Fitting a nanobody to a DksA C4-type domain protein

The site on this gammaproteobacterial DksA C4-type domain-containing protein is helical, with hydrophobic side chains set among acidic and basic ones. A binder has to cover the greasy parts while accommodating charges of both signs. Every structure and binding outcome here comes from computational prediction, not measurement.

Target sequence: MTTLKQKIEALGEQDYMSDGQLAIFKEALIFEKSRLIESSKNTRNEVEEESGHTFSDPVDKSQRVIDASIRSAQEFVRSKRIKQINAALDAIRAGDFGYCEECGGEIGIARLCINPCASMDVSCQEMSETSTKQLLGTH

Starting nanobody: QVQLQESGGGLVQAGGSLRLSCVASGRTLSNNLMVWFRQAPGKERKFVAAIMEYFDREAESVKGRFTISRDNAKNTVHLQMNSLKPEDTAVYYCHSEDDDYDEDYWGKGTQVTVSS

Backbone model:
């Protein structure tokens, strides 16, 4: 299986952001989204296989509530990633993909190959994280 | 509109091979996510394999035995199924997703039966 970086590199010299680069990043995003949706269906199937079972033991009922809470947290993380993917796909449609939302500069191929959902370059991301820590630290 | 037609199903002995085809009419498949699903009697549809222009993958349960491929000139997606087992018995459906319009299309399915 060829990695995203390898597929991008196979295009050779490109202007940032060429139609070829965008097509490959779009496919990577769609493929990850499909995988996350498949994972959610597998989790749901496991719950449904267990749901027809009647538990009379109070300990078993308490454990099922704890297990359901863990599965709900996993679904929240997947749902959040899917929202990030949809935002990146929207950026491709709008012509904004690959450019920092704060400064308008290039996010960079290397960063996008690691995380196609990146919306800021490294400098702007670090400034945003520092500002958030200062606000939450409150004085 | 897109219409999908599967073919290549049938009865085969365990250990045998089949090659499924999914032909699309209407729009080209080149920008769509194309997926094979299968559904055994009384079970939910399960993912088998997916392909786009640059990426493909197969479900872990069939990895190494099934290979998805595409022929853009014929607007066709194939599923090569080797080393078939009785648990592979199912109706196999071709599915197309167009993320730009949030639309999806299903074929009518083709029966695969693997006898022991």
């Amino acid at each position: 299986m060829t990695t995203l970086k390898q597929k991008i590199e196979a295009l050779g010299e490109q202007d940032y952001m060429s139609d070829g680069q965008l097509a490959i990043f779009k496919e990577a995003l769609i493929f990850e989204k499909s995988r996350l949706i498949e994972s959610s269906k597998n989790t749901r199937n496991e719950v449904e296989e267990e749901s027809g079972h009647t538990f009379s033991d109070p300990v078993d009922k308490s454990q099922r509530v704890i297990d359901a809470s863990i599965r709900s947290a996993q679904e929240f993380v997947r749902s959040k990633r899917i929202k990030q993917i949809n935002a990146a796909l929207d950026a491709i449609r709008a012509g904004d993909f690959g450019y920092c939302e704060e400064c308008g500069g290039e996010i960079g191929i290397a960063r996008l190959c690691i995380n196609p959902c990146a919306s800021m370059d490294v400098s702007c991301q670090e400034m945003s994280e520092t500002s958030t820590k200062q606000l939450l630290g409150t004085h | 509109q897109v219409q999908l037609q599967e073919s290549g199903g049938g009865l085969v002995q365990a250990g045998g091979s089949l090659r499924l085809s999914c032909v699309a009419s209407g729009r080209t498949l080149s920008n769509n996510l194309m997926v094979w699903f299968r559904q055994a009697p009384g079970k939910e549809r399960k993912f088998v394999a997916a392909i786009m222009e640059y990426f493909d993958r197969e479900a872990e349960s069939v990895k190494g035995r099934f290979t998805i491929s595409r022929d853009n000139a014929k607007n066709t997606v194939h599923l090569q199924m080797n080393s078939l087992k009785p648990e592979d018995t199912a109706v196999y459906y071709c599915h197309s997703e167009d993320d730009d319009y949030d639309e999806d299309y299903w074929g009518k399915g083709t029966q695969v039966t693997v006898s022991s």

Residues are numbered sequentially along each chain, not by an antibody scheme. All edits are to the nanobody, and each mutant is compared with the reference, the best design so far.

1. Q: Asp56 (CDR2) grazes target Phe31. Arg57 packs on target Phe31 and Arg35 and pairs with Glu38, while Asp99 (CDR3) touches target Ile30 and pairs with Lys33 and Arg93. Are Asp56→Thr, Arg57→Tyr and Asp99→Tyr likely to gain or lose affinity?

A: They are likely to lose a great deal. No reliable pose emerges. Removing salt bridges from two loops may be responsible, but the edits cannot be separated.

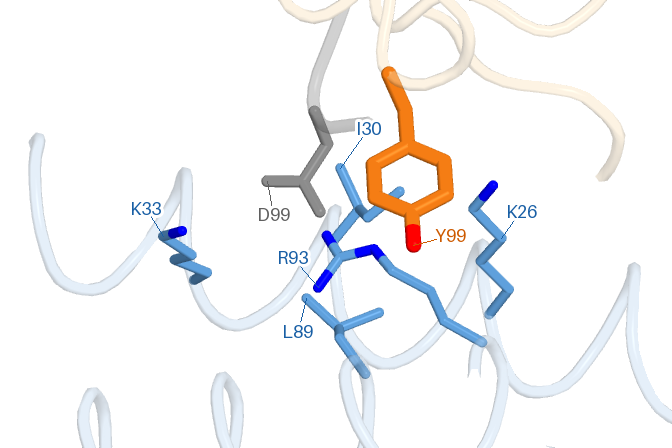
Asp99→Tyr laid onto the reference pose near target Ile30, Lys33 and Arg93, with the old side chain gray, the new one orange and target residues blue. Each close-up shows one of several predicted models, with close polar atoms joined by dashes; the text goes by what most predictions agree on, which may be fewer bonds.

2. Q: Thr28 (CDR1) and Glu58 (CDR2) make no lasting target contact, whereas Asp99 has its salt bridges. Would Thr28→Asp, Glu58→Tyr and Asp99→Tyr hurt the interaction?

A: Yes, they likely hurt it badly, and the placement becomes uncertain. Asp99→Tyr, shared with the previous mutant, is a suspect but is not tested alone.

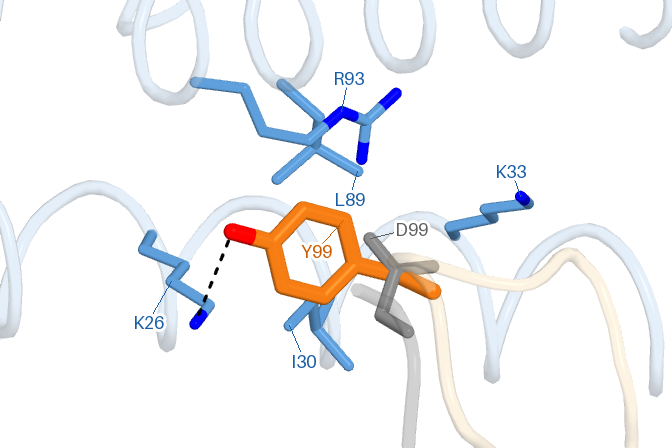
Asp99→Tyr with target Lys26, Ile30, Lys33 and Arg93.

3. Q: In CDR2, Ala50 rests on target Phe31 and Ile51 brushes it, while Phe55 contacts target Leu4, Lys7, Ile24, Glu27, Ala28 and Phe31. What do Ala50→Asp, Ile51→Val and Phe55→Leu do to binding strength?

A: Predicted strength falls sharply, with no trustworthy pose. A charge beside the target's ring and a smaller hydrophobic anchor could each contribute, as could the valine.

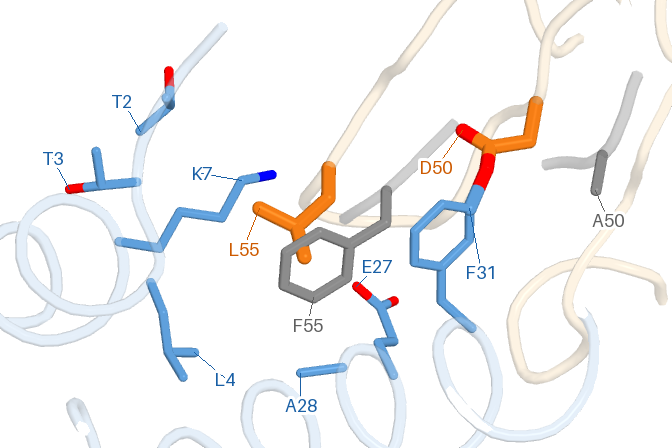
Phe55→Leu and Ala50→Asp with target Leu4, Lys7, Glu27 and Phe31.

4. Q: Arg57 pairs with target Glu38 but also lies against the positive Arg35. How should Arg57→Asp rank?

A: Above the reference in predicted binding, so it is carried forward. Asp57 still touches target Phe31 but loses the Glu38 bridge. Binder Phe47 gains target Arg35, and binder Leu33 loses target Ile30. Relieving repulsion near Arg35 may help in this setting.

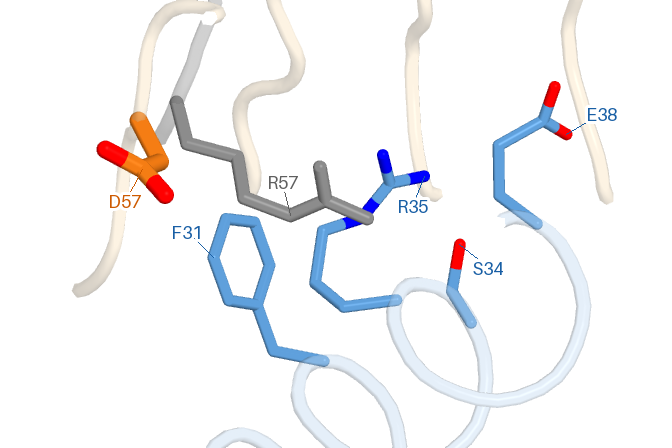
Arg57→Asp with target Phe31, Ser34, Arg35 and Glu38.

5. Q: Ile51 skims target Phe31, and Met52 covers target Glu27, Ile30 and Phe31. Glu53 makes a backbone hydrogen bond to Glu27 despite their like charges. How do Ile51→Tyr, Met52→His and Glu53→His affect binding?

A: Very unfavourably, by prediction, and no convincing complex forms. Three consecutive rings may distort CDR2.

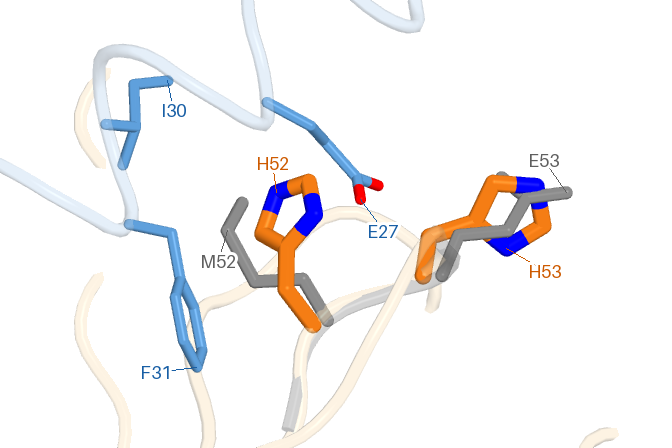
Met52→His and Glu53→His laid onto the reference pose near target Glu27, Ile30 and Phe31.

6. Q: Tyr54 (CDR2) lies against target Lys7, Ile24 and Glu27, with backbone hydrogen bonds to Lys7 and Glu27. Is Tyr54→Arg likely to gain or lose affinity?

A: It is likely to lose heavily, and its pose is unresolved. Arginine could in principle pair with Glu27, but it probably fits this spot less well than tyrosine and brings a positive charge near Lys7.

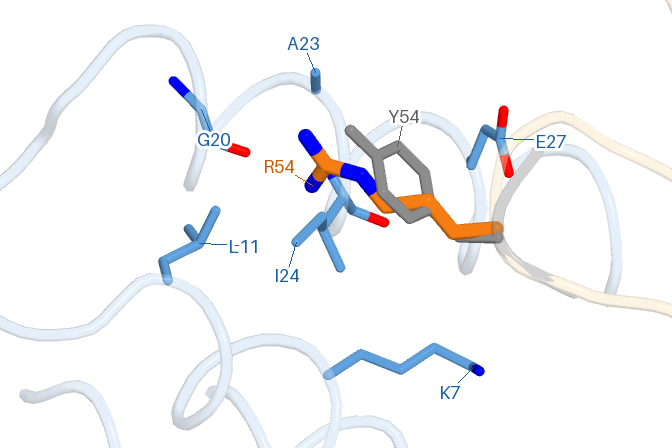
Tyr54→Arg laid onto the reference pose near target Lys7, Ile24 and Glu27.

7. Q: Ala50 touches only target Phe31. Would Ala50→Gln hurt the interaction?

A: No, it should help, and this mutant becomes the reference. Gln50 keeps Phe31 and hydrogen-bonds to target Ser34. Binder Leu33 regains target Ile30, and binder Phe55 adds a backbone hydrogen bond to target Glu27. The longer, neutral side chain seems to reach a polar partner that alanine cannot.

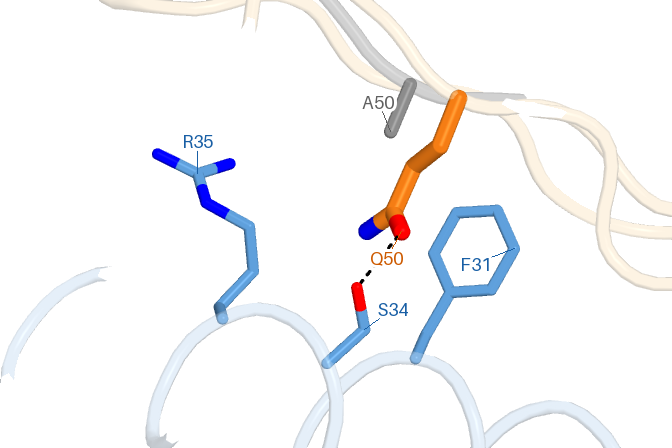
Ala50→Gln with target Phe31, Ser34 and Arg35.

8. Q: Met52 spans target Glu27, Ile30 and Phe31. What is the impact of Met52→Ala on binding strength?

A: Computed strength decreases, so the reference stands. Ala52 retains Glu27 and Phe31 but no longer reaches Ile30, which probably costs some hydrophobic burial.

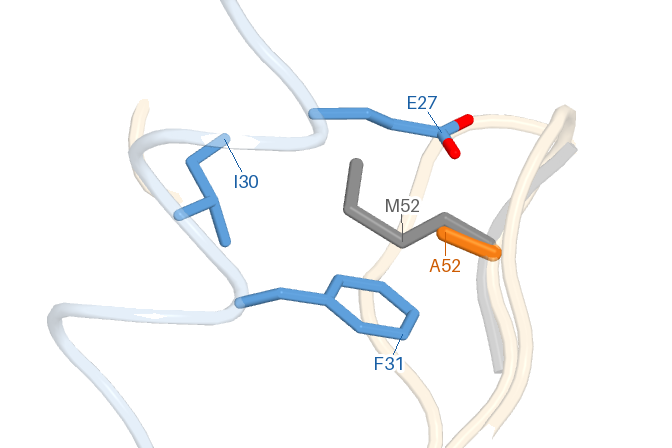
Met52→Ala with target Glu27, Ile30 and Phe31.

9. Q: Tyr54 sits against target Lys7, Ile24 and Glu27. Where should Tyr54→Trp rank?

A: Far below the reference in predicted binding, without a dependable pose. Being aromatic is apparently not enough, and the larger indole may not fit.

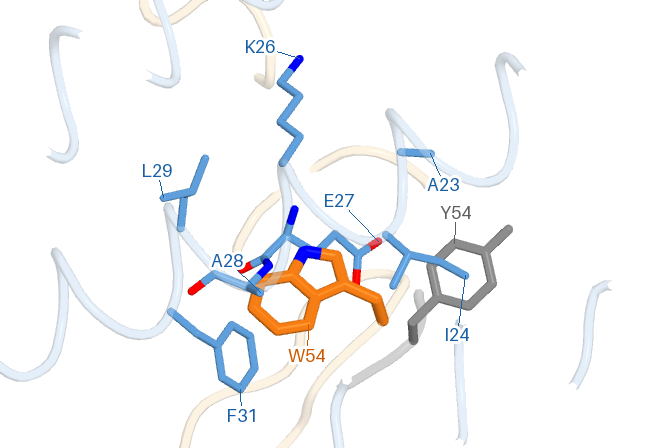
Tyr54→Trp laid onto the reference pose near target Ala23, Ile24 and Glu27.

10. Q: Met52 covers target Glu27, Ile30 and Phe31, and Glu53 bonds through its backbone to Glu27. Asp57 touches target Phe31 and now pairs with Arg35. How do Met52→Ala, Glu53→Asn and Asp57→Arg affect binding?

A: Favourably: modelled binding improves, and all three are carried forward. Ala52 again gives up Ile30, while Asn53 keeps the backbone bond without the charge repulsion. Arg57 packs on target Phe31, Ser34 and Arg35, hydrogen-bonds to Ser34's side chain and backbone, and bridges to Glu38, though it sits near Arg35's like charge. Binder Asp99 gains a bridge to target Lys26, while binder Leu33 and Phe47 lose target Ile30 and Arg35, respectively.

Met52→Ala alone and arginine at 57 each fared worse earlier, so context seems to matter, and no single edit can take the credit.

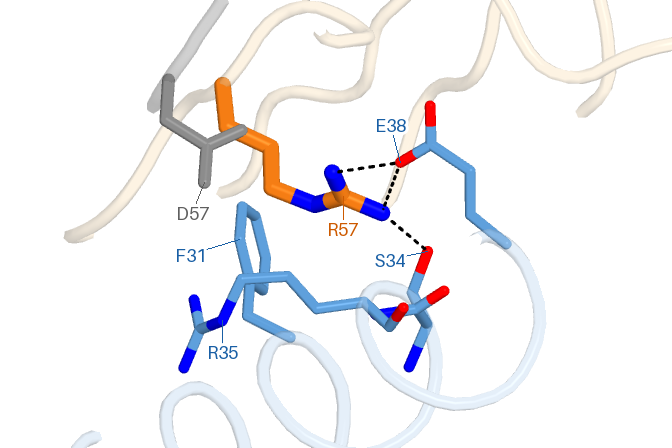
Asp57→Arg with target Phe31, Ser34, Arg35 and Glu38.

11. Q: Ile51 makes only glancing contact with target Phe31. Is Ile51→Val likely to gain or lose affinity?

A: A large loss is likely, with no settled pose. The contacts do not explain this; isoleucine may support CDR2 from within.

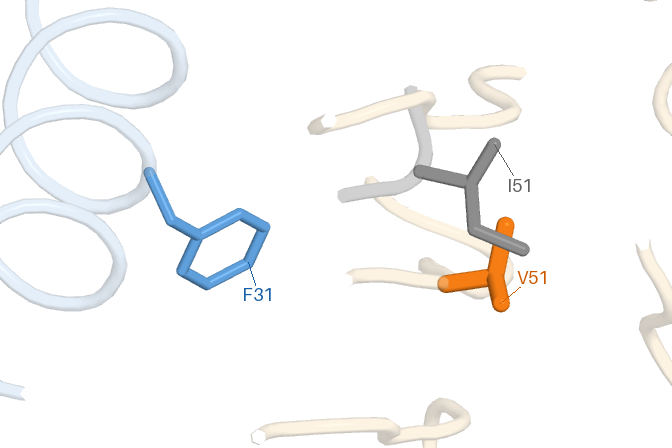
Ile51→Val with target Phe31.

12. Q: Asn31 (CDR1) grazes target Lys26 and Glu27, Asn53 bonds to Glu27, and Arg57 engages target Phe31, Ser34, Arg35 and Glu38. Would Asn31→Asp, Asn53→His and Arg57→Tyr hurt the interaction?

A: Yes, severely, according to the prediction, which finds no reliable placement. Losing arginine's polar contacts is one possible cause among the three edits.

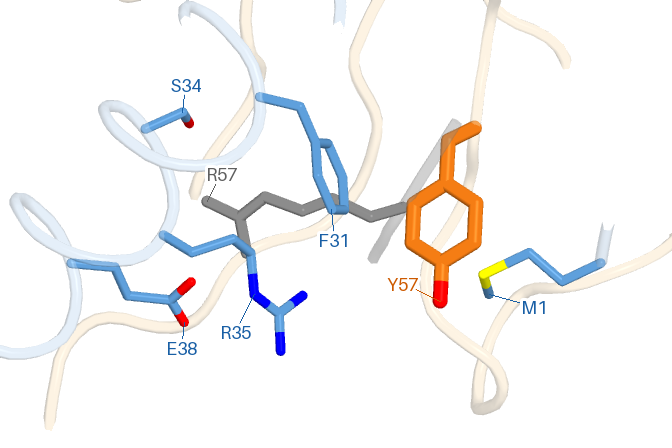
Arg57→Tyr with target Phe31, Ser34, Arg35 and Glu38.

13. Q: Arg57 hydrogen-bonds to target Ser34 and pairs with Glu38. What does Arg57→Tyr alone do to binding strength?

A: Predicted strength drops steeply. Tyr57 packs on target Phe31 and Arg35 and hydrogen-bonds to Glu38, but the salt bridge and Ser34 contacts are gone. Since both aspartate and arginine have served here, this charged patch may prefer a charged partner to a bulky neutral ring.

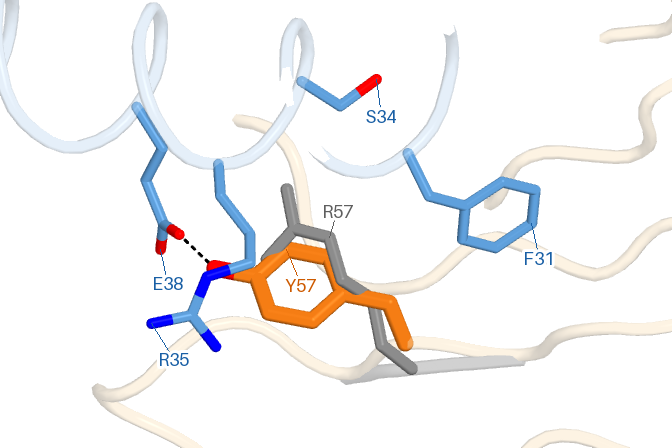
Arg57→Tyr with target Phe31, Ser34, Arg35 and Glu38.

14. Q: Asn53 makes a backbone hydrogen bond to target Glu27. How should Asn53→Leu rank?

A: Far below the reference in modelled binding, with an uncertain pose. Leucine has the same backbone atoms, so the contact alone does not explain it. A branched, greasy side chain may disturb the loop's shape.

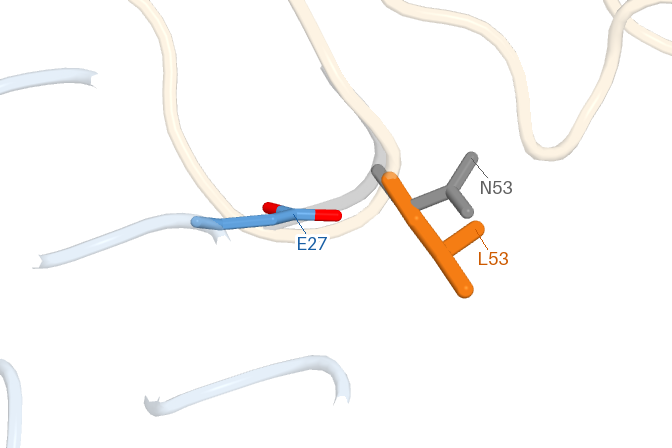
Asn53→Leu with target Glu27.

15. Q: Tyr54 now packs on target Ala23 as well as Lys7, Ile24 and Glu27. What is the effect of Tyr54→Lys?

A: Binding is predicted to suffer greatly, and no credible pose appears. Taken with arginine and tryptophan, this suggests the spot suits tyrosine's particular size and shape.

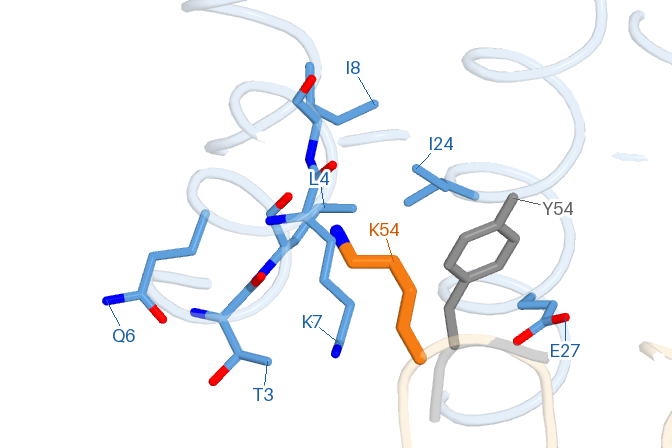
Tyr54→Lys laid onto the reference pose near target Lys7, Ile24 and Glu27.

16. Q: Phe55 contacts target Thr3, Leu4, Lys7, Ile24, Glu27, Ala28 and Phe31. Is Phe55→Trp likely to gain or lose affinity?

A: It is likely to lose affinity. Trp55 keeps most contacts, including the backbone bond to Glu27, but trades packing on Ile24 for a hydrogen bond to that residue's backbone. The bond apparently does not make up for phenylalanine's fit.

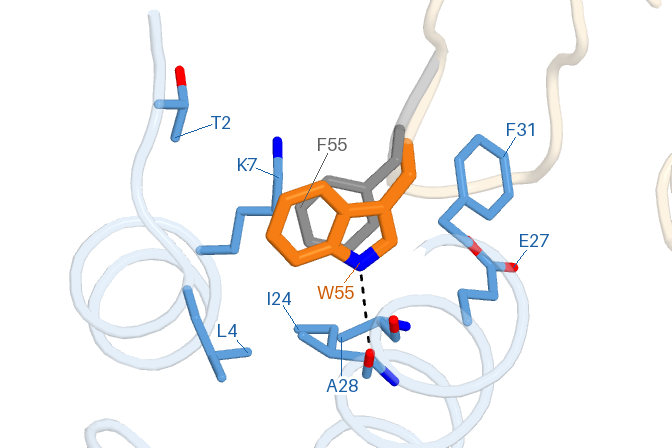
Phe55→Trp with target Leu4, Lys7, Ile24, Glu27 and Phe31.

The best design overall is mutant 10, which differs from the start by Ala50→Gln, Met52→Ala and Glu53→Asn. It is predicted to bind far better than the start, with a confidently modelled interface.

Final nanobody: QVQLQESGGGLVQAGGSLRLSCVASGRTLSNNLMVWFRQAPGKERKFVAQIANYFDREAESVKGRFTISRDNAKNTVHLQMNSLKPEDTAVYYCHSEDDDYDEDYWGKGTQVTVSS

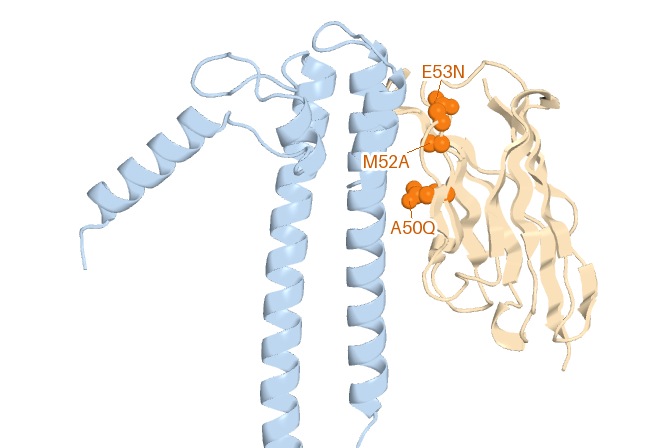
The final complex, with the target pale blue, the binder pale orange and side chains that differ from the start as orange spheres.

The predictions favour an interface carried by CDR2 around target Glu27 and Phe31. On the binder, they favour Tyr54 against target Ala23 and Ile24, Phe55 against target Leu4, Ala28 and Phe31, and Ile51 left intact. Position 50 benefits from a neutral amide that reaches target Ser34. Ala52, Asn53 and Arg57 are favoured as a set, with the arginine linking target Ser34 and Glu38. Binder Asp99, paired with target Lys26, seems worth keeping, though the evidence is indirect.

The predictions argue against tryptophan at binder position 54 or 55, a positive charge at 54, leucine at 53, tyrosine at 57 and even the modest shortening of Ile51 to valine.